# Fitting a nanobody to a Clostridium PH domain

The surface this nanobody covers is a set of strands flanked by a helix, rich in tyrosines and aliphatic side chains. It belongs to a PH domain-containing protein from Clostridium.

Target sequence: MEGVELINEMPKATIKTNGIGGSHYSIGYFKLEGYGNTPIYIYRNSSPYLKIKLKDTYVFINGEKPDITKEYYGEIKEAIKR

Starting nanobody: QVQLVQSGGGLVQAGGSLRLSCAASVRDILILNAGWYRQAPGKQRELVADISVFRKINYADSGKGRFTISRDNAKNTVYLQMNRLKPEDTAVYYCHADYVYGGFEDAWGQGTQVTVSS

Computed backbone of the complex, before any changes:
Amino acid sequence: MEGVELINEMPKATIKTNGIGGSHYSIGYFKLEGYGNTPIYIYRNSSPYLKIKLKDTYVFINGEKPDITKEYYGEIKEAIKR
Amino acid sequence: QVQLVQSGGGLVQAGGSLRLSCAASVRDILILNAGWYRQAPGKQRELVADISVFRKINYADSGKGRFTISRDNAKNTVYLQMNRLKPEDTAVYYCHADYVYGGFEDAWGQGTQVTVSS
């Protein structure tokens, strides 16, 4: 992982290109404004989110509750620190 | 392309403990869901435990109360702590993970033998 940011809102999705959505969940590729076709793994209606920079892509991910997301953020920040 | 490298198996007496590890071969990866499966001779591969990216855990009945799944997201590693082992736990153990590397992918580890003697 090359970077991680804690953000308060997702970029706008313009279309769903290939993914699975449930009542509280979105997984798959979504075309995001400013990012193009992007993998996401999110609970809808839960903020904040993590924007993770991998070598060749961004990934947007969060936990079901804010505390879960923030805990994961701390783990990833420590892993990137090296 | 991504390999899941397993370690920690072997021979142990009944009542003993083993810790299995499953590590991604690359650092630039996001492991999503991961789990441990086992296959005894002549049987179908069966789930032992799984864990989500956010540590939601499910245990199969066969190891419930004796086995603990965990993950270290900094090391891209998933663990299975097996306590109070029984001869019935003898099997090849496999890890499996869904992950993002360039896109959504999945992989199996190579397998590790666990043998529990009476």

Every structure here is predicted and every binding outcome is inferred from those predictions, with nothing measured.

At the start, the binder's CDR1 loop lies by the target's Met1 and Tyr41, CDR2 reaches the helix at Tyr72, and CDR3 covers Pro39 and Val59. Each trial mutates the parent, meaning the best binder so far.

1. What is the binding outcome of R55K, V100D and F104I? The binder's Arg55 forms a salt bridge with target Glu75, Val100 rests on target Leu54 and Val59, and Phe104 covers target Gly28, Tyr29 and Pro39. The prediction is a large reduction, and the parent stays. No reliable pose emerges. Putting a charged aspartate against hydrophobic residues is a plausible cost, though the three mutations cannot be separated.

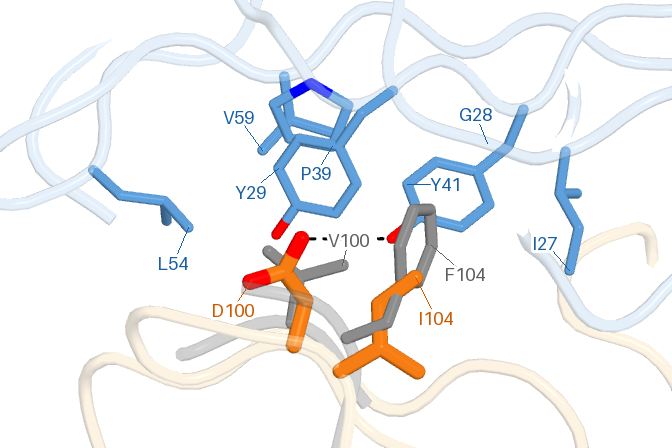
F104I and V100D near target Tyr29, Pro39, Leu54 and Val59, with old side chains gray, new ones orange and target residues blue. Only one of the repeated predictions is pictured each time, with dashes for its possible hydrogen bonds; the discussion ignores those that don't recur across predictions.

2. Do S52N, V53I and G102S leave binding intact? The binder's Val53 sits against target Tyr41, Ile61 and Tyr72, while Ser52 has no steady partner and Gly102 grazes target Thr57. No, predicted binding suffers, so they are dropped. Ile53 keeps only Tyr72, the other new residues make glancing contact, and binder Phe54 picks up Tyr41. The extra carbon at 53 may fit poorly where valine nestles.

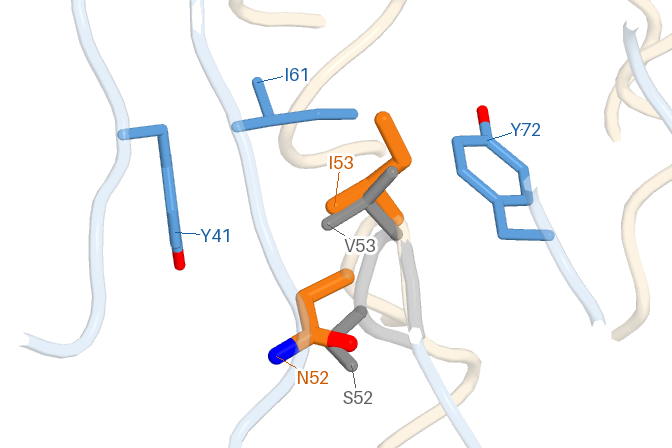
V53I and S52N with target Tyr41, Ile61 and Tyr72.

3. Would F54I, R55V, Y101S and F104Y make the binder better? Its Phe54 lies among target Ile61, Asn62, Gly63, Ile68 and Tyr72, Arg55 pairs with target Glu75, Tyr101 has no lasting contact, and Phe104 lies over target Tyr29. Probably not; it looks far worse and is set aside. The modelled complex is too uncertain to read, but losing both a ring and a salt bridge from CDR2 could explain the result.

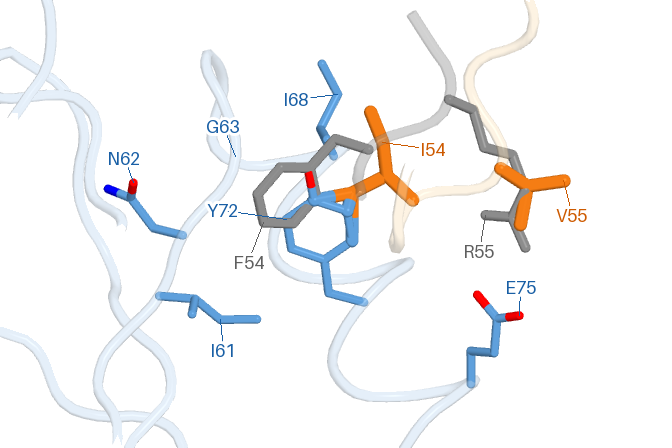
F54I and R55V with target Ile61, Ile68, Tyr72 and Glu75.

4. What do F54I, R55Y, V100I and F104G do to binding? The binder's Phe54 and Arg55 meet the target's helix, while Val100 touches target Val59 and Phe104 touches target Pro39. They are predicted to impair it severely, leaving the parent in place. No dependable pose is found, perhaps because two loops are disturbed at once, with glycine removing a packed side chain altogether.

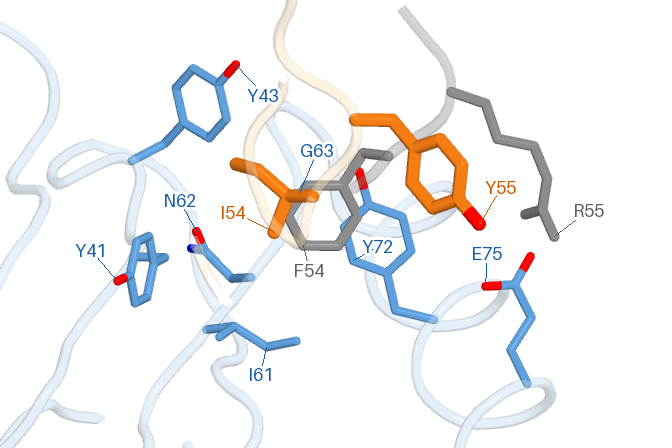
F54I and R55Y with target Tyr41, Ile61, Tyr72 and Glu75.

5. What comes of Y101R alone, which replaces a binder tyrosine with no steady target contact? There is no meaningful shift in predicted binding, and the parent is retained. Arg101 only brushes target Leu54 and Thr57, which suggests that neither side chain contributes much in this pose.

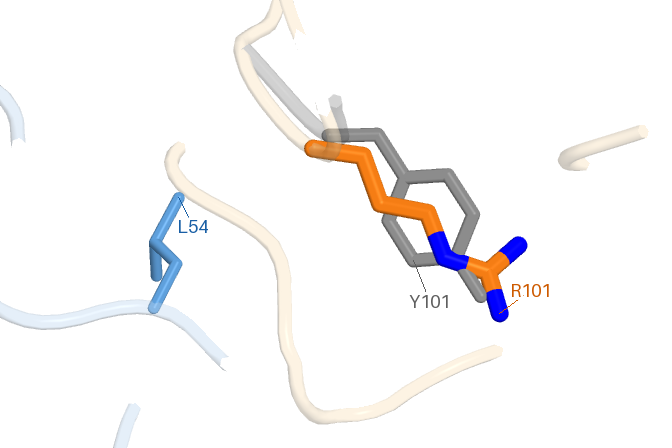
Y101R beside target Leu54.

6. Does binding survive L30F, L32I, F54H and Y101R? The binder's Leu30 touches target Met1, Ile52, Val59 and Tyr72, Leu32 touches target Tyr41, Phe54 lies between target Ile61 and the helix, and Tyr101 is unengaged. Yes, and predicted binding improves, making this the new parent.

The pose shifts. Phe30 settles against target Ile61, Tyr72 and Ile76, and Ile32 reaches Ile61 as well as Tyr41. His54 lies along target Tyr41, Ile42, Tyr43 and Gly63, hydrogen bonding to the backbones of Tyr41 and Asn62 and to the Asn62 side chain. Binder Arg101 and Val53 gain backbone hydrogen bonds to target Met1 and Tyr72 respectively, while binder Asp28 lets go of target Leu54 and Lys55. Histidine may suit this spot because it keeps a flat ring and adds nitrogens that can satisfy backbone groups, although no single mutation can take the credit.

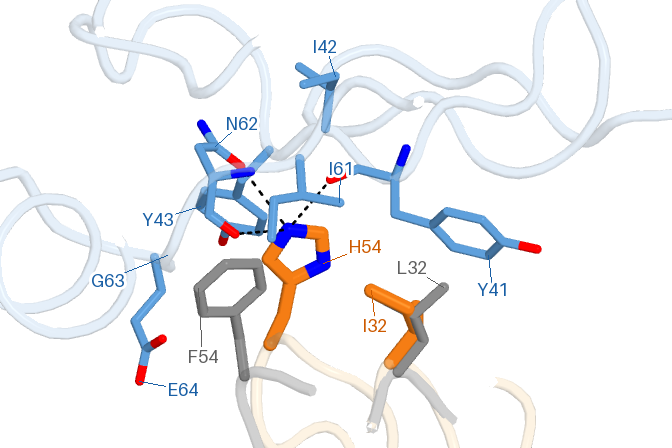
F54H and L32I with target Tyr41, Tyr43, Ile61 and Asn62, the old binder laid onto the new pose.

7. Would I29K, R55Y, K56F and F104L improve on this parent? Its Ile29, Arg55 and Lys56 only skim the target, whereas Phe104 covers target Tyr29, Pro39, Tyr41 and Val59. Probably not; it looks worse and is not kept. Phe56 gains target Tyr25 and Tyr43, but Leu104 holds only Pro39 and Val59, and binder Asn33 and Val100 lose Tyr41 and Val59 respectively. The new aromatic packing apparently fails to offset the other changes.

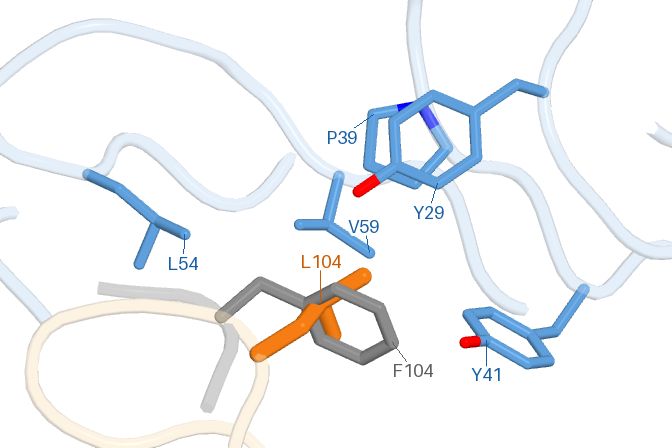
F104L with target Tyr29, Pro39, Tyr41 and Val59.

8. How do F30M, N33I, V100T and G102N affect binding? The binder's Phe30 leans on the target's helix, Asn33 on target Tyr41, and Val100 on target Met1, Leu54 and Val59, with Gly102 at the fringe. They sharply impair predicted binding and are discarded. With no trustworthy pose, we can only infer that a flexible chain at 30 or a hydroxyl at 100 may serve these hydrophobic patches poorly.

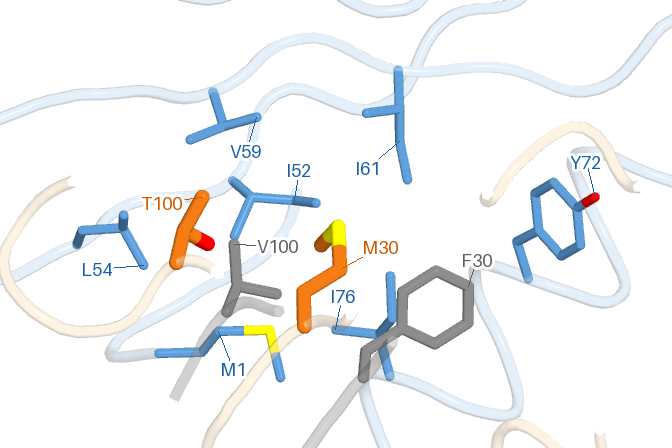
F30M and V100T with target Met1, Val59, Ile61 and Tyr72.

9. What is the outcome of F30L, Y99F, R101Y and D106E? The binder's Phe30 contacts target Ile61, Tyr72 and Ile76, Arg101 bonds backbone to backbone with target Met1, and Tyr99 and Asp106 have no steady partners. Computed binding falls steeply, so the parent stands. The variant cannot be placed with confidence. Positions 30 and 101 return to their starting residues, which may remove support that the shifted pose needs.

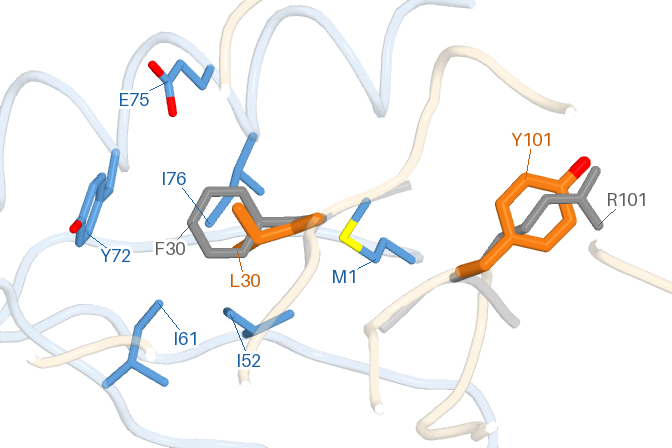
F30L and R101Y with target Met1, Ile61, Tyr72 and Ile76, the variant laid onto the parent's pose.

10. Do R27I, I32W and R55P preserve binding? The binder's Arg27 lies against the like-charged target Arg82, Ile32 fits against target Tyr41 and Ile61, and Arg55 grazes the helix. No, predicted binding is badly impaired, and none is kept. No clear pose forms. Tryptophan may be too bulky at 32, and proline may distort CDR2, outweighing any relief from charge repulsion.

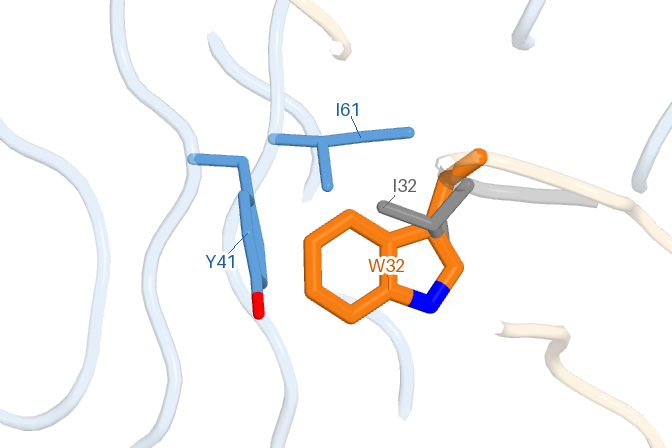
I32W with target Tyr41 and Ile61, the variant laid onto the parent's pose.

11. Would F30V, N33Y and G102V make a better binder? Its Phe30 spans target Ile61, Tyr72 and Ile76, Asn33 meets target Tyr41, and Gly102 brushes target Met1, Leu54 and Lys55. Probably not; it looks far worse, and the parent continues. The pose is unresolved, but valine is plausibly too short to replace the ring, and the other two mutations add bulk where room may be scarce.

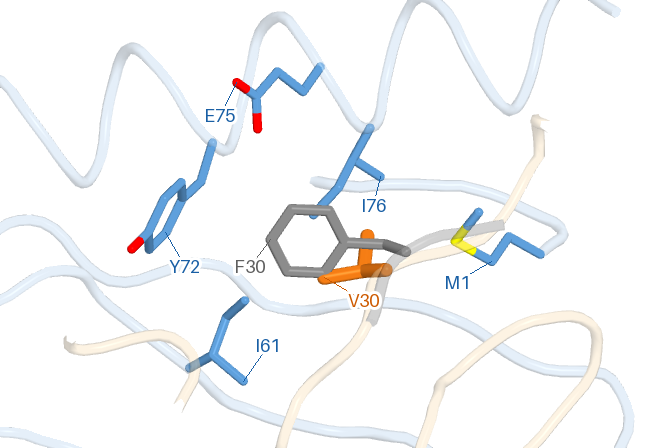
F30V with target Ile61, Tyr72 and Ile76, the variant laid onto the parent's pose.

12. What do R27P, I29V, I32T and F104S do to the binder? Its Arg27 touches target Arg82, Ile29 skims target Met1 and Ala79, and Ile32 and Phe104 both press on target Tyr41. They greatly weaken modelled binding and are dropped. No convincing pose results. Small polar residues at 32 and 104 probably give up useful hydrophobic packing, and proline may also constrain CDR1.

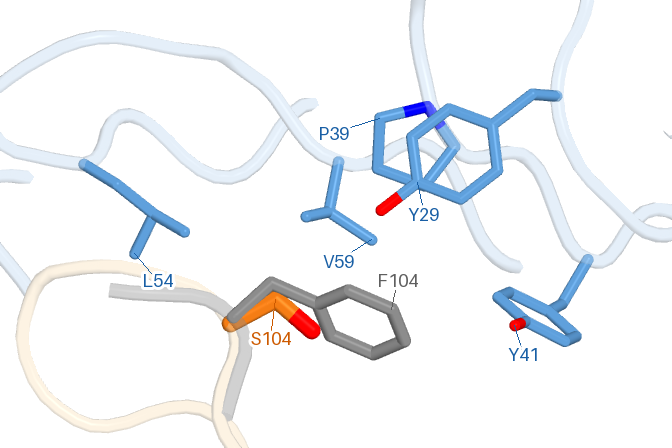
F104S with target Tyr29, Pro39, Tyr41 and Val59, the variant laid onto the parent's pose.

13. What follows from F30W, I32F, G102E and G103A? The binder's Phe30 and Ile32 share target Ile61, and both glycines lightly touch target Leu54. A large reduction in binding is predicted, so the parent is unchanged. The complex has no reliable arrangement. Enlarging two neighbouring side chains may overcrowd CDR1, while replacing the glycines could restrict how CDR3 bends.

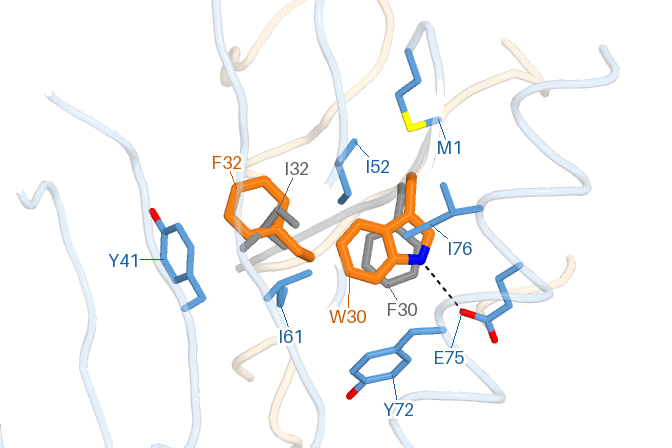
F30W and I32F with target Tyr41, Ile61, Tyr72 and Ile76.

14. Do R27G, G102S and F104V leave binding intact? The binder's Arg27 sits against target Arg82, Gly102 is peripheral, and Phe104 covers target Tyr29, Pro39, Tyr41 and Val59. Yes, and predicted binding improves, so all three pass into the parent. Gly27 and Ser102 make only faint contact, Val104 keeps Pro39 and Val59, and binder Asn33 eases off Tyr41. Removing a positive charge beside Arg82 is a plausible benefit, though it is not isolated. Position 104 can evidently manage without a ring in this setting.

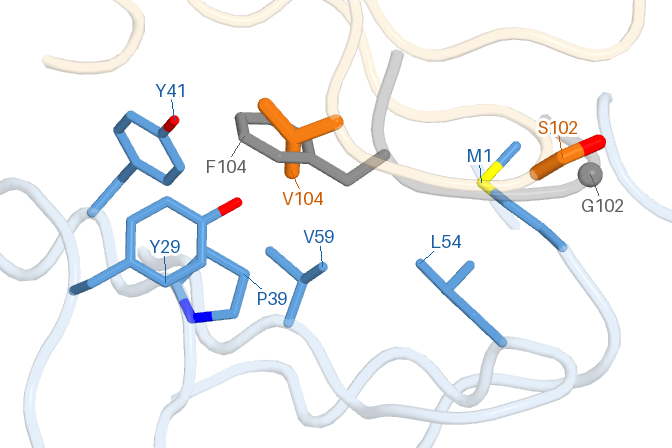
F104V and G102S with target Tyr29, Pro39, Leu54 and Val59.

15. Would F30Y, I32L, R55Y and S102T help? The binder's Phe30 now touches target Met1, Ile61, Tyr72 and Ile76, Ile32 touches target Tyr41 and Ile61, Arg55 forms a salt bridge with target Glu71, and Ser102 grazes target Leu54. Probably not; the variant looks far worse and is set aside. Tyr30 hydrogen bonds to target Glu75 but leaves Ile61 and Tyr72, Leu32 also loses Ile61, and Tyr55 and Thr102 scarcely engage. Binder His54 loses bonds to target Tyr43 and Asn62. The new polar contact seems a poor trade for the packing, bonds and salt bridge given up.

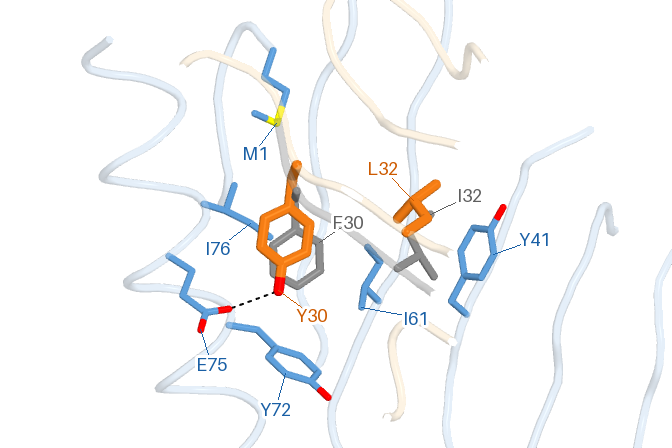
F30Y and I32L with target Tyr41, Ile61, Tyr72 and Glu75.

16. How do I32L, H54F, R55G and S102G change binding? The binder's Ile32 rests on target Tyr41 and Ile61, His54 bonds to target Tyr41, Tyr43 and Asn62, Arg55 meets target Ile68 and Glu71, and Ser102 is marginal. They are predicted to impair it severely, and the parent holds. No firm pose is found. Phenylalanine cannot make histidine's side-chain hydrogen bonds and glycine cannot form a salt bridge, so CDR2 probably loses much of its hold.

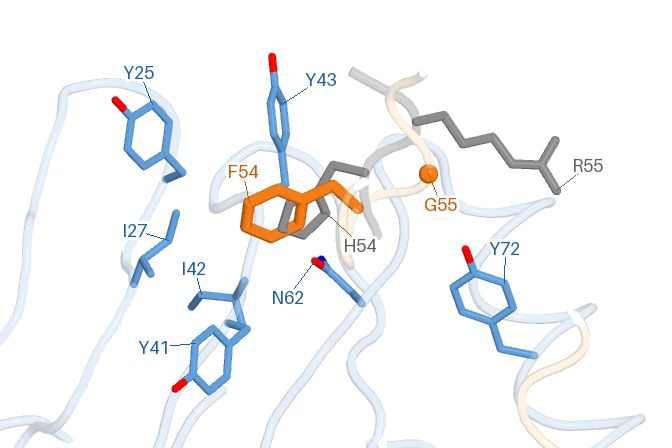
H54F and R55G with target Tyr41, Ile42, Tyr43 and Asn62.

17. What is the binding outcome of D28N, F30W, N33T and R55E? The binder's Asp28 touches target Arg82, Phe30 sits between target Ile61 and the helix, Asn33 brushes target Tyr41, and Arg55 pairs with target Glu71. The prediction is a large reduction, and nothing carries forward. Trp30 keeps the ring's contacts and bonds to target Glu75, and Asn28 bonds to the backbone of target Met1. However, Thr33 has no steady partner, the salt bridge goes, and binder His54 loses bonds to target Tyr43 and Asn62. Glutamate at 55 may be repelled by nearby target glutamates, unsettling CDR2.

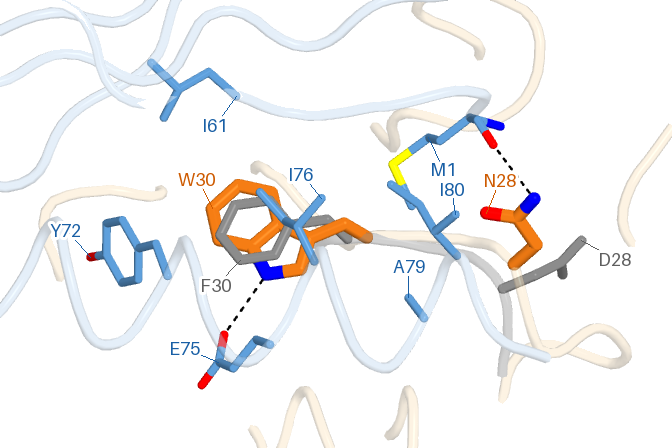
F30W and D28N with target Met1, Ile61, Tyr72 and Glu75.

18. Does D106E, at a binder aspartate with no steady target contact, leave binding intact? Yes, and predicted binding improves, so the mutation is kept. Glu106 has no steady partner either, and the contacts do not explain the gain. The result does suggest that D106E is not the source of the loss in trial 9.

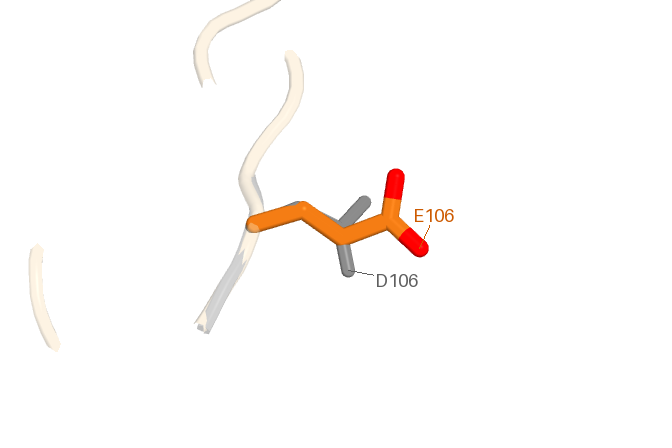
D106E, with no target residue close enough to be drawn.

The best design overall comes from trial 18 and carries R27G, L30F, L32I, F54H, Y101R, G102S, F104V and D106E. It is predicted to bind far better than the start, with a confidently modelled interface.

Final nanobody: QVQLVQSGGGLVQAGGSLRLSCAASVGDIFIINAGWYRQAPGKQRELVADISVHRKINYADSGKGRFTISRDNAKNTVYLQMNRLKPEDTAVYYCHADYVRSGVEEAWGQGTQVTVSS

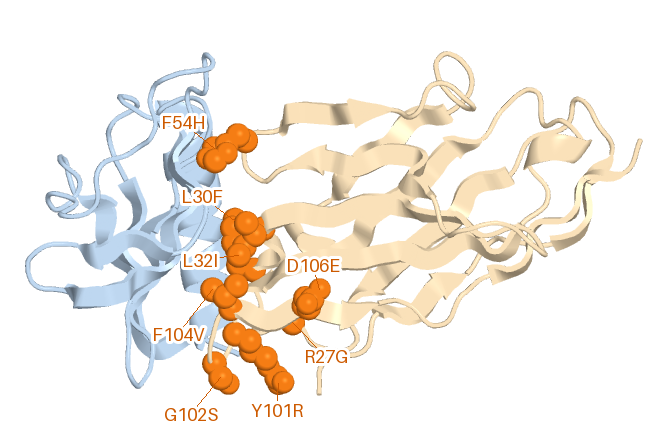
The whole final complex, with the target pale blue, the binder pale orange and side chains that differ from the start as orange spheres.

So what does this target want from a binder? The predictions favor closely fitted hydrophobic side chains around target Tyr41, Ile61, Tyr72 and Ile76, supplied by binder Phe30, Ile32 and Val53. Beside them they favor a small polar ring, His54, which bonds to the target backbone at Tyr41, Tyr43 and Asn62. Binder Arg55 offers a positive charge to an acidic rim, pairing with target Glu64 in the final model, and framework Asn73 bonds to target Glu75. In CDR3, the compact Val100 and Val104 cover the patch around target Val59, while the backbone of Arg101 pairs with target Met1. Glutamate is preferred to aspartate at binder position 106, for reasons the contacts leave open.

The predictions disfavor designs that replace the binder's Phe30 or Ile32, put polar residues at 100 or serine or glycine at 104, or give up His54 or Arg55. A positive charge next to target Arg82 may also be best avoided. Most of these preferences come from mutations made in groups, so they are firmer as a pattern than as rules for single positions.